Client: The target is an acyltransferase MbtK/IucB-like conserved domain-containing protein from Flammeovirga sp. SJP92.

Target sequence: MVEFYYAPKDRVGQHYDAKIGDYGFHILAGPKEMVISQFTTHIFVYLLTFLFQQEEVERVVVEPDVNNEKIHVLNKRAGFIYDKKIEFEEKTAFLAFNNRSSFQKALDNIQLP

Starting minibinder: MEEEELEELEEEAKEFIEFLIEIINHIRFRDEKNKKYQDFLKKFRDLFISLINYLKLKEYPENFPEFIYDYLKKSFKKIKN

The two are predicted to dock like this:
Amino acid sequence: MVEFYYAPKDRVGQHYDAKIGDYGFHILAGPKEMVISQFTTHIFVYLLTFLFQQEEVERVVVEPDVNNEKIHVLNKRAGFIYDKKIEFEEKTAFLAFNNRSSFQKALDNIQLP
Amino acid sequence: MEEEELEELEEEAKEFIEFLIEIINHIRFRDEKNKKYQDFLKKFRDLFISLINYLKLKEYPENFPEFIYDYLKKSFKKIKN
């Protein structure tokens, strides 16, 4: 399950200098099925491709739980650059960003499992 | 989508298509009342449906995961800076 959001209006936007072109996504209930599929990287690539096709999307942000070890591998593979830890009421998360340049570099280097 | 059509596809293509369908059925935008975001979601769903229909009509090479990855990668390279 995937949820998109607009970062400046989201709680994540309170933890950094959120810009008008910042959009995020979450993988919601059922992430175990998503992360264990051989196609999980393909879906990340497709989601990011769609987002970067939208002119208003300049940068993509994610805030994965620090304890989600598999998602960090997938995020880094997809070109997300990790910045810092941030605290929410229910979790400690990493803050990570991606743009068209870092995503393009990631696409050039992905080796499928 | 008819299960009969899915069963004619290679197992890996069927797996990928089932994954796409799961995403379409459970994708949302936070603050769903905003019309702009509803149009965004519609564009996303239409794109996934188009890919699903494309995949139903193709014969696939032996390495489907690499094939579909290269297809998706080419889709991005057409994006303007």
């Amino acid at each position: 399950m995937v949820e998109f959001y607009y970062a400046p209006k989201d709680r994540v936007g309170q933890h950094y200098d959120a810009k008008i072109g910042d959009y995020g996504f979450h993988i919601l209930a059922g992430p175990k099925e998503m992360v264990i599929s051989q196609f999980t990287t393909h879906i990340f690539v497709y989601l990011l491709t769609f987002l970067f096709q939208q002119e208003e999307v300049e940068r993509v942000v994610v805030e994965p739980d620090v304890n989600n070890e598999k998602i960090h591998v997938l995020n880094k593979r997809a070109g997300f650059i990790y910045d810092k830890k941030i605290e929410f009421e229910e979790k400690t998360a990493f803050l990570a960003f991606n743009n068209r340049s870092s995503f393009q570099k990631a696409l050039d280097n992905i080796q499928l499992p | 989508m008819e299960e009969e059509e899915l069963e004619e596809l290679e197992e890996e293509a069927k797996e990928f298509i089932e994954f796409l369908i799961e995403i379409i059925n459970h994708i949302r935008f936070r603050d769903e009342k905003n019309k702009k975001y509803q149009d965004f979601l519609k564009k996303f769903r239409d794109l996934f449906i188009s890919l699903i229909n494309y995949l139903k009509l193709k014969e696939y090479p032996e390495n489907f995961p690499e094939f579909i990855y290269d297809y998706l990668k080419k889709s991005f390279k057409k994006i303007k800076n």

Consultant: Every structure and binding outcome here is predicted by modelling, not measured.

Client: Step one mutates the binder with R28Y, R30H and F76W. Its loop arginines both form salt bridges with target Glu3, Arg30 also with Asp10, and its Phe76 sits among target Phe52, Phe103 and Leu107.

Consultant: The combination is predicted to be severely damaging. No reliable complex emerges, possibly through lost charge pairing or a crowded pocket.

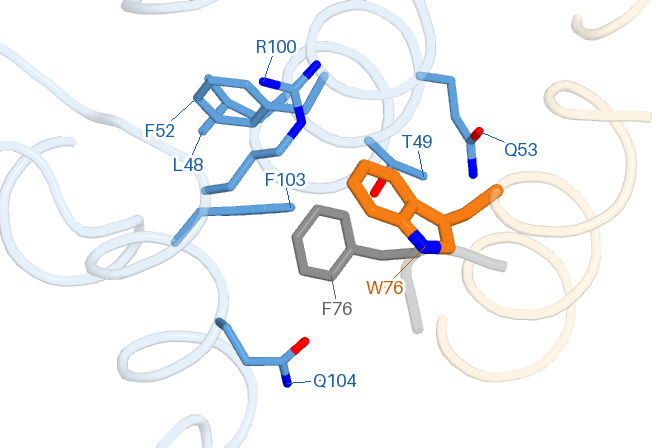
F76W near target Phe52 and Phe103, with the old side chain gray, the new orange and target residues blue. Here and below, any dashes link polar atoms that lie close in one sampled model; a bond that most other predictions lack is treated as absent in the text.

Client: What about I23L, K36G and S75H? Ile23 contacts target Met34 and Ile43; the other two only graze the target.

Consultant: This is computed to be unfavorable. His75 hydrogen-bonds to target Gln53, but Leu23 moves to target Val2, perhaps leaving the original hydrophobic patch less well covered.

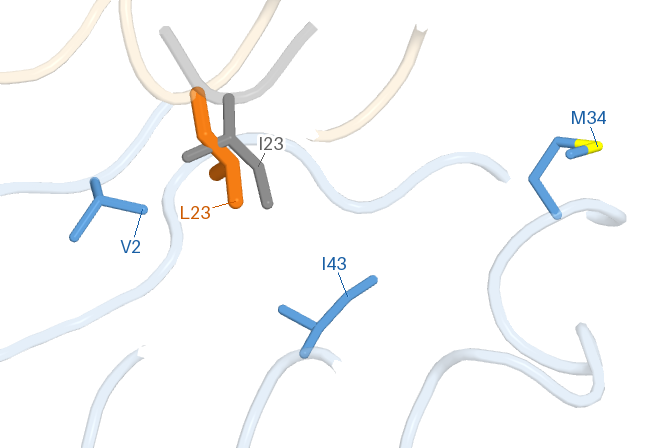
I23L with target Val2, Met34 and Ile43.

Client: And E15N, F19T and I68A? Glu15 hydrogen-bonds to target Gln38, Phe19 covers target Met34, Ser37, Phe39 and Ile43, and Ile68 meets target His42.

Consultant: They are predicted to be tolerated, with little change, so the start remains the baseline. Asn15 loses contact, Thr19 keeps only target Ile43, and Ala68 meets target Tyr46. Repacking nearby may compensate.

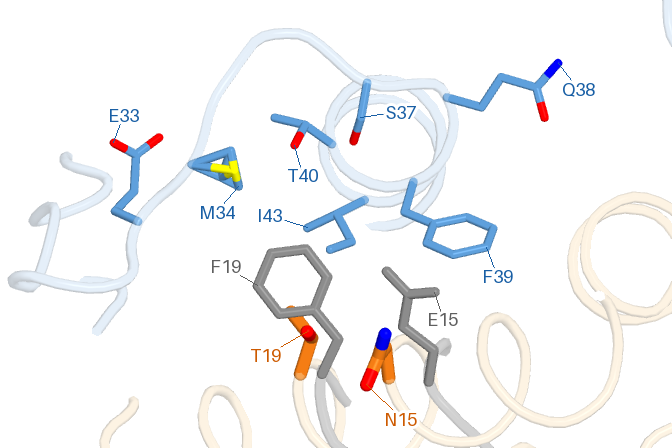
F19T and E15N near target Gln38, Phe39 and Ile43.

Client: Next come R30T, F76L and K77R. Arg30 pairs with two target acids, Phe76 fills its pocket, and Lys77 leans on target Gln104.

Consultant: Expect a weaker binder. Thr30 keeps the backbone hydrogen bond to target Phe4 but no salt bridges, Leu76 reaches only target Phe103, and Arg77 disengages. Lost charge and lost packing could both contribute.

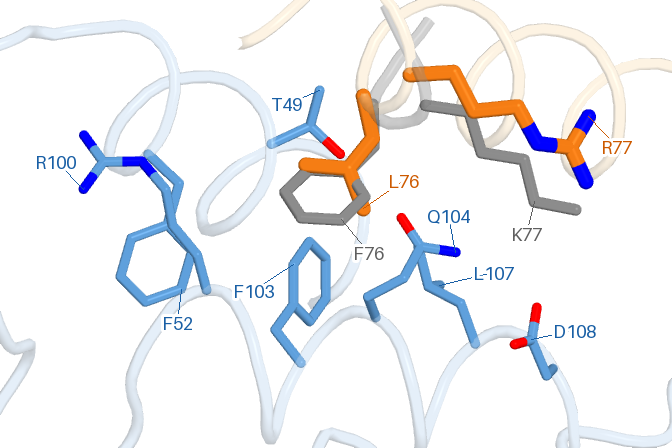
F76L and K77R near target Phe103, Gln104 and Leu107.

Client: How do E12Y, I23M and R30N fare? Glu12 brushes target Gln38 and Phe39, Ile23 rests on target Ile43, and Arg30 bridges target Glu3 and Asp10.

Consultant: They are predicted to destabilize the complex greatly, leaving no dependable placement. Neutral asparagine cannot replace those salt bridges, which may be part of the cause.

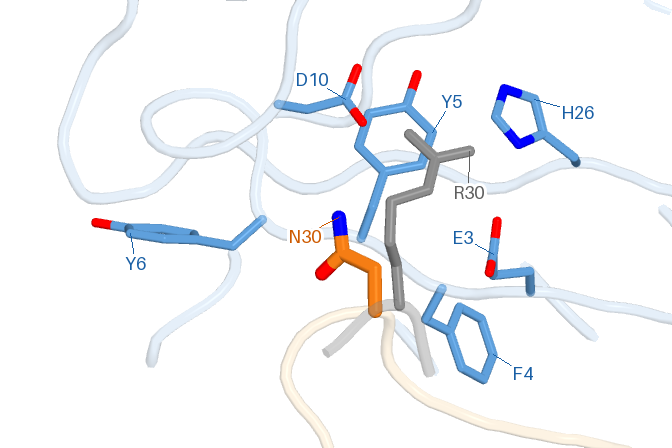
R30N near target Glu3 and Asp10.

Client: Consider H26I, R30Y and F48K. His26 touches target Met1, Arg30 the two acids, and Phe48 target Tyr46.

Consultant: The result is computed to be highly unfavorable, with the binder's position uncertain. Besides losing Arg30, it puts a charge against an aromatic surface, which is probably costly.

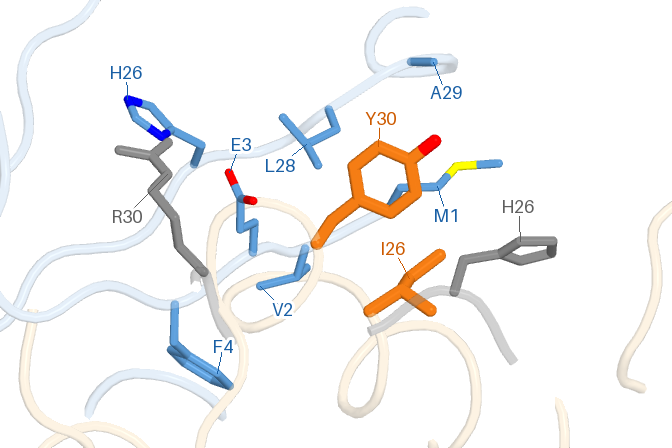
R30Y and H26I, overlaid on the earlier pose, near target Met1, Glu3 and Phe4.

Client: Suppose F48K accompanies R30W and L51W? Arg30 holds the same acids, while Phe48 and Leu51 share target Tyr46.

Consultant: A far weaker binder is expected, again without a credible complex. Added aromatic bulk seems not to make up for the lost salt bridges and the lysine.

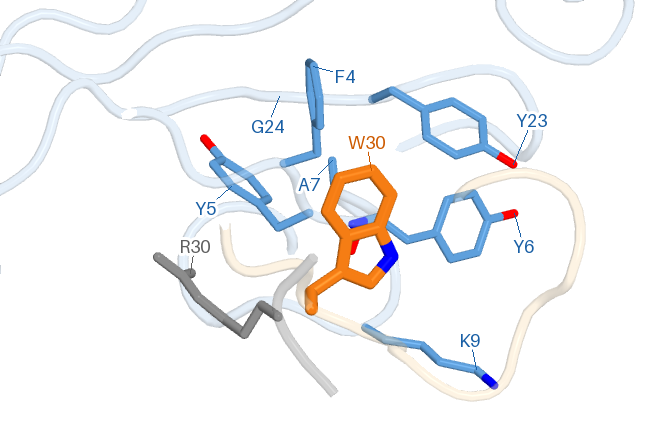
R30W, overlaid on the earlier pose, near target Phe4, Tyr5 and Tyr6.

Client: What of E12D, F19T and K43R? Glu12 skims target Gln38, Phe19 covers the patch around target Ile43, and the binder's Lys43 lies against target Phe50.

Consultant: This set is predicted to be advantageous and becomes the baseline. Asp12 hydrogen-bonds to target Gln38, and Thr19 retains target Ile43. Arg43 keeps target Phe50 while adding a hydrogen bond to Gln54 and a salt bridge to Glu56. The new polar links plausibly account for the gain.

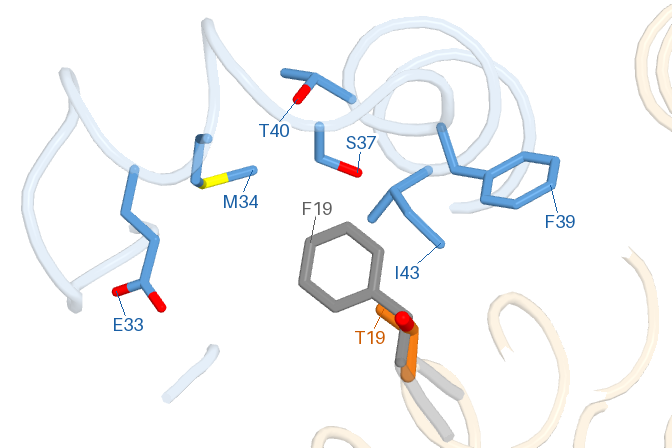
F19T near target Met34, Phe39 and Ile43.

Client: From there, D12S, F48W and F64R? Asp12 bonds to target Gln38, Phe48 meets target Tyr46, and Phe64 meets target Phe39.

Consultant: The model predicts a less stable complex. Trp48 adds target Leu47, but Ser12 loses the hydrogen bond and Arg64 finds no lasting partner, losses that may outweigh the larger ring.

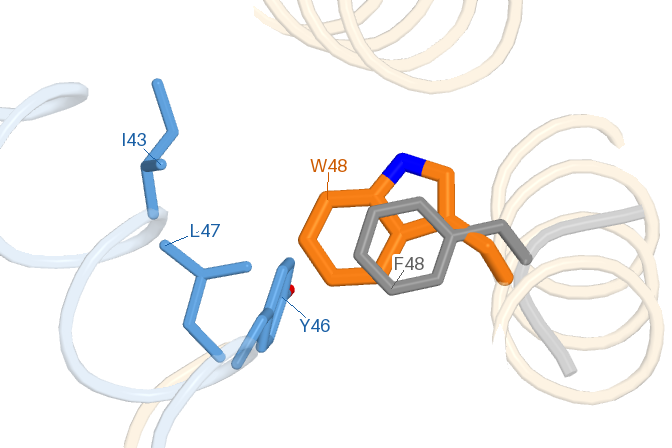
F48W with target Ile43, Tyr46 and Leu47.

Client: Then D12A, E15D and F44V? Both acids hydrogen-bond to target Gln38, and Phe44 nestles among target Phe4, Leu47 and Phe50.

Consultant: These are predicted to be very damaging, and no convincing arrangement forms. Valine may leave a hydrophobic cavity, while alanine's side chain cannot hydrogen-bond.

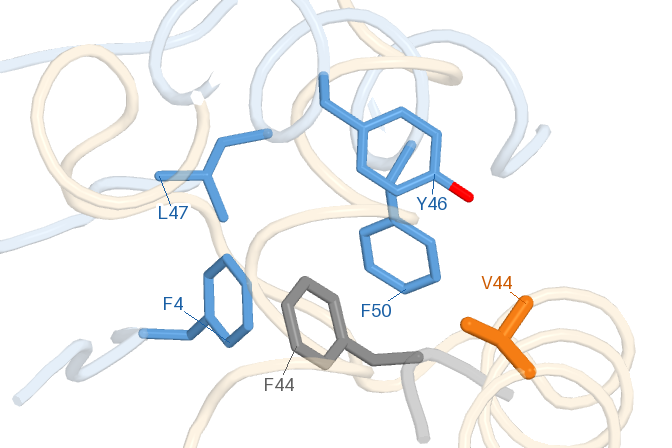
F44V, overlaid on the earlier pose, among target Phe4, Leu47 and Phe50.

Client: Take L20K, I27R and K73E. Leu20 grazes target Ile43, Ile27 contacts target Val2 and Phe4, and Lys73 hydrogen-bonds to target Leu107's backbone.

Consultant: The step is computed to be strongly unfavorable, with no trustworthy pose. Two charges replace hydrophobic side chains, and glutamate cannot donate lysine's hydrogen bond; either could hurt.

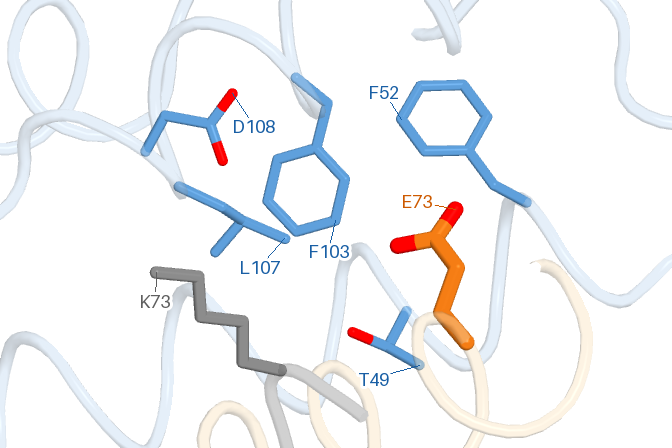
K73E, overlaid on the earlier pose, near target Leu107 and Asp108.

Client: How about R30L, F40H and K80L? Arg30 makes its salt bridges, Phe40 sits among target Phe4, Phe50, Leu51 and Gln54, and Lys80 has no regular contact.

Consultant: Binding is expected to be much weaker, and the docking is unresolved. Leucine lacks Arg30's charge, and polar histidine probably suits that greasy pocket poorly.

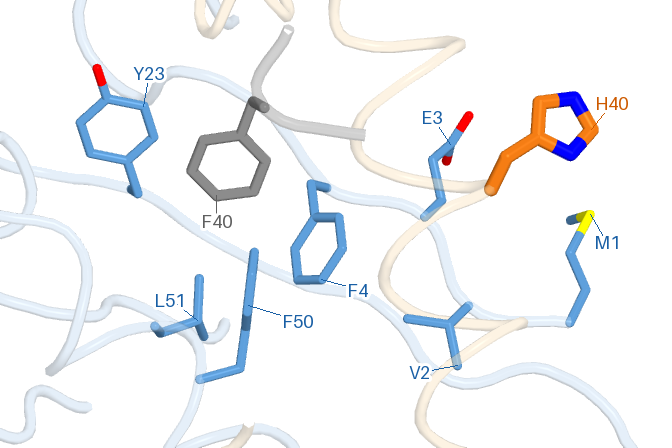
F40H, overlaid on the earlier pose, near target Phe4, Phe50 and Leu51.

Client: And D12L, F40L and L51V? Asp12 bonds to target Gln38, Phe40 occupies that pocket, and Leu51 touches target Tyr46.

Consultant: Together they are predicted to destabilize the complex sharply. Val51 keeps its partner, but Leu12 trades its hydrogen bond for packing on target Phe39, and Leu40 retains only target Gln54. This suggests hydrophobicity alone is insufficient at position 40.

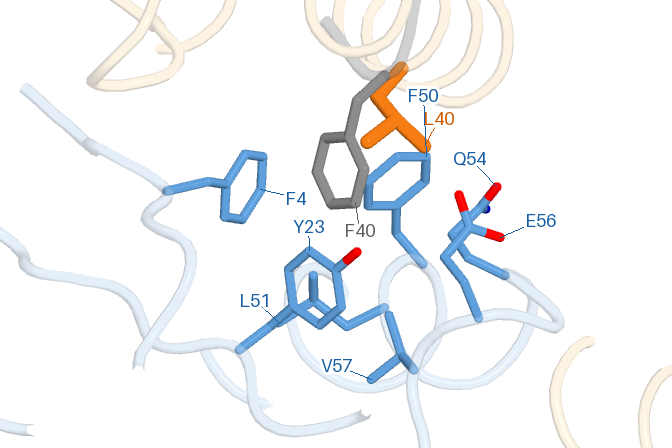
F40L near target Phe4, Phe50 and Gln54.

Client: What happens with E15N, N25K and L72I? Glu15 engages target Gln38 and Phe39, Asn25 has no target partner, and Leu72 contacts target His42 and Tyr46.

Consultant: A stronger binder is expected, and all three mutations enter the baseline. Neither Asn15 nor Lys25 makes steady contact, but Ile72 adds target Val45, so its branching may fit that helix better.

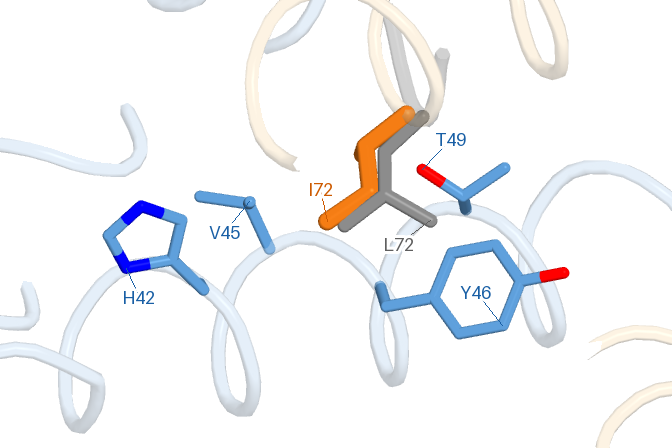
L72I with target His42, Val45 and Tyr46.

Client: Now R30I, L47I and I72F? Arg30 pairs with the acids, the binder's Leu47 spans target Tyr46 and Phe50, and Ile72 lies along the target helix.

Consultant: The prediction is heavily damaging. The binder shifts, Ile30 disengages, Ile47 loses target Phe50, and Phe72 settles among target Phe4, Tyr46, Leu47 and Phe50. Its bulk, or the missing loop anchor, may drive the displacement.

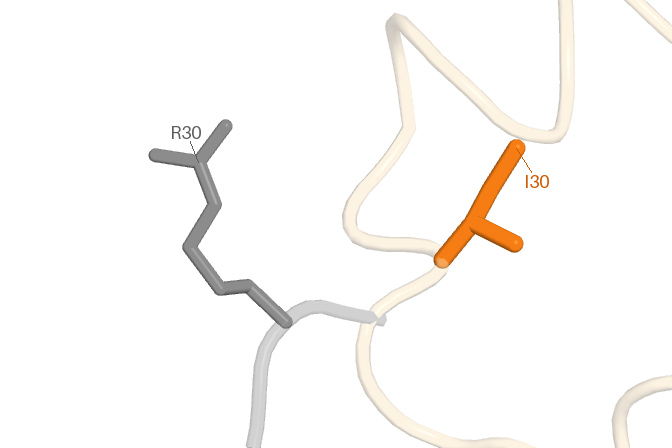
R30I, with the old binder overlaid on the new pose and no target residue near enough to draw.

Client: What about I27V, R30K and K80P? Ile27 contacts target Val2 and Phe4, Arg30 bridges target Glu3 and Asp10, and Lys80 brushes target Arg100.

Consultant: This step is computed to be favorable and sets the baseline. Val27 keeps both partners, and Pro80 still only brushes the target. Lys30 preserves the backbone bond to target Phe4 and the Asp10 salt bridge, though not the bridge to Glu3. Retained charge may explain why lysine fits, but the contacts do not explain the gain.

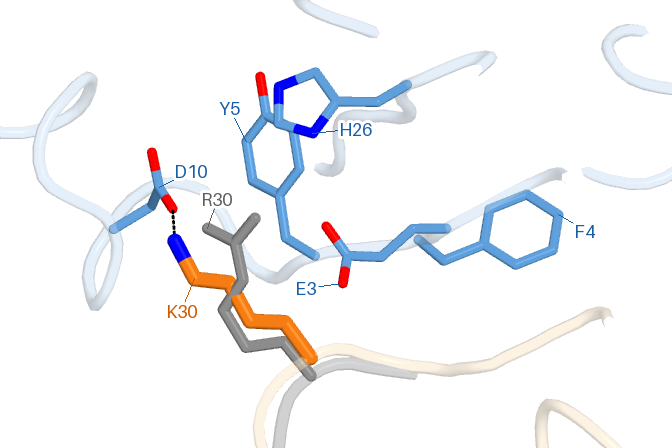
R30K with target Glu3, Phe4 and Asp10.

Client: And F48L, L51F and F67L? Phe48 touches target Tyr46 and Leu47, Leu51 touches target Tyr46, and Phe67 has no stable target contact.

Consultant: Expect a far weaker binder. Leu48 and Phe51 both meet target Tyr46, but Leu48 loses target Leu47 and the binder's Tyr69 loses its packing against target Leu107. These modest changes hardly explain so large a drop.

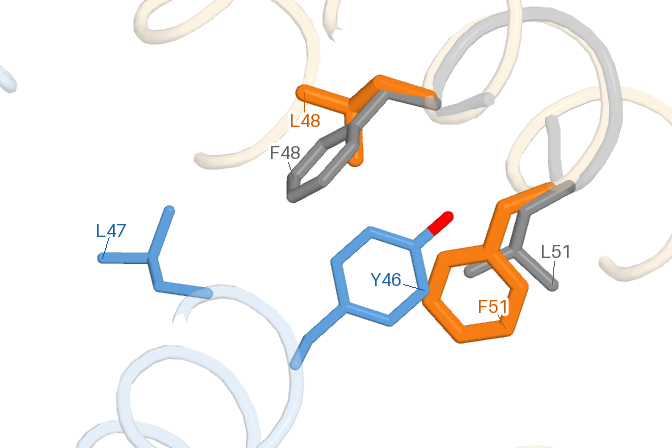
F48L and L51F with target Tyr46 and Leu47.

Client: Which design comes out best?

Consultant: The one carrying E12D, E15N, F19T, K43R, N25K, I27V, R30K, L72I and K80P. It is predicted to bind far better than the start, with a confidently modelled interface.

Final sequence: MEEEELEELEEDAKNFIETLIEIIKHVRFKDEKNKKYQDFLKRFRDLFISLINYLKLKEYPENFPEFIYDYIKKSFKKIPN

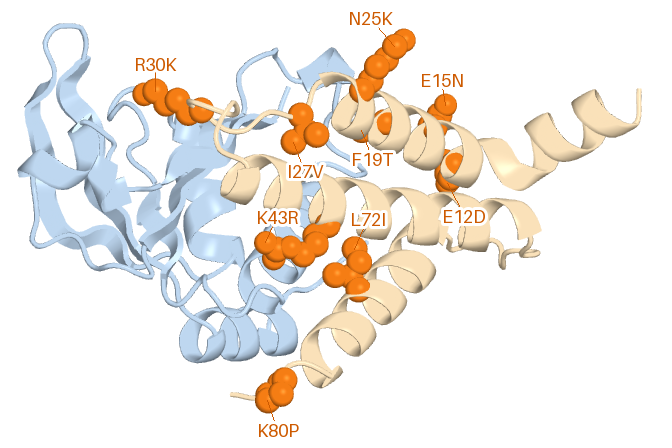
The final complex, with the target pale blue, the binder pale orange and side chains changed from the start as orange spheres.

Client: What does this target want from a binder?

Consultant: Mutations came in groups, so individual roles are inferred. The predictions favor a binder loop pairing backbones with target Val2 and Phe4, with positive side chains at 28 and 30 facing target Glu3 and Asp10. They favor phenylalanines at binder 40 and 44 against target Phe4 and Phe50, at 48 against target Tyr46, and at 76 beside target Phe52 and Phe103. Binder Ile72 suits the target's Val45 region, while Asp12 and Arg43 supply polar links to target Gln38 and Glu56, respectively.

The predictions argue against a neutral residue at 30, against shrinking or enlarging the key phenylalanines, and against charges at hydrophobic positions such as 27 and 48.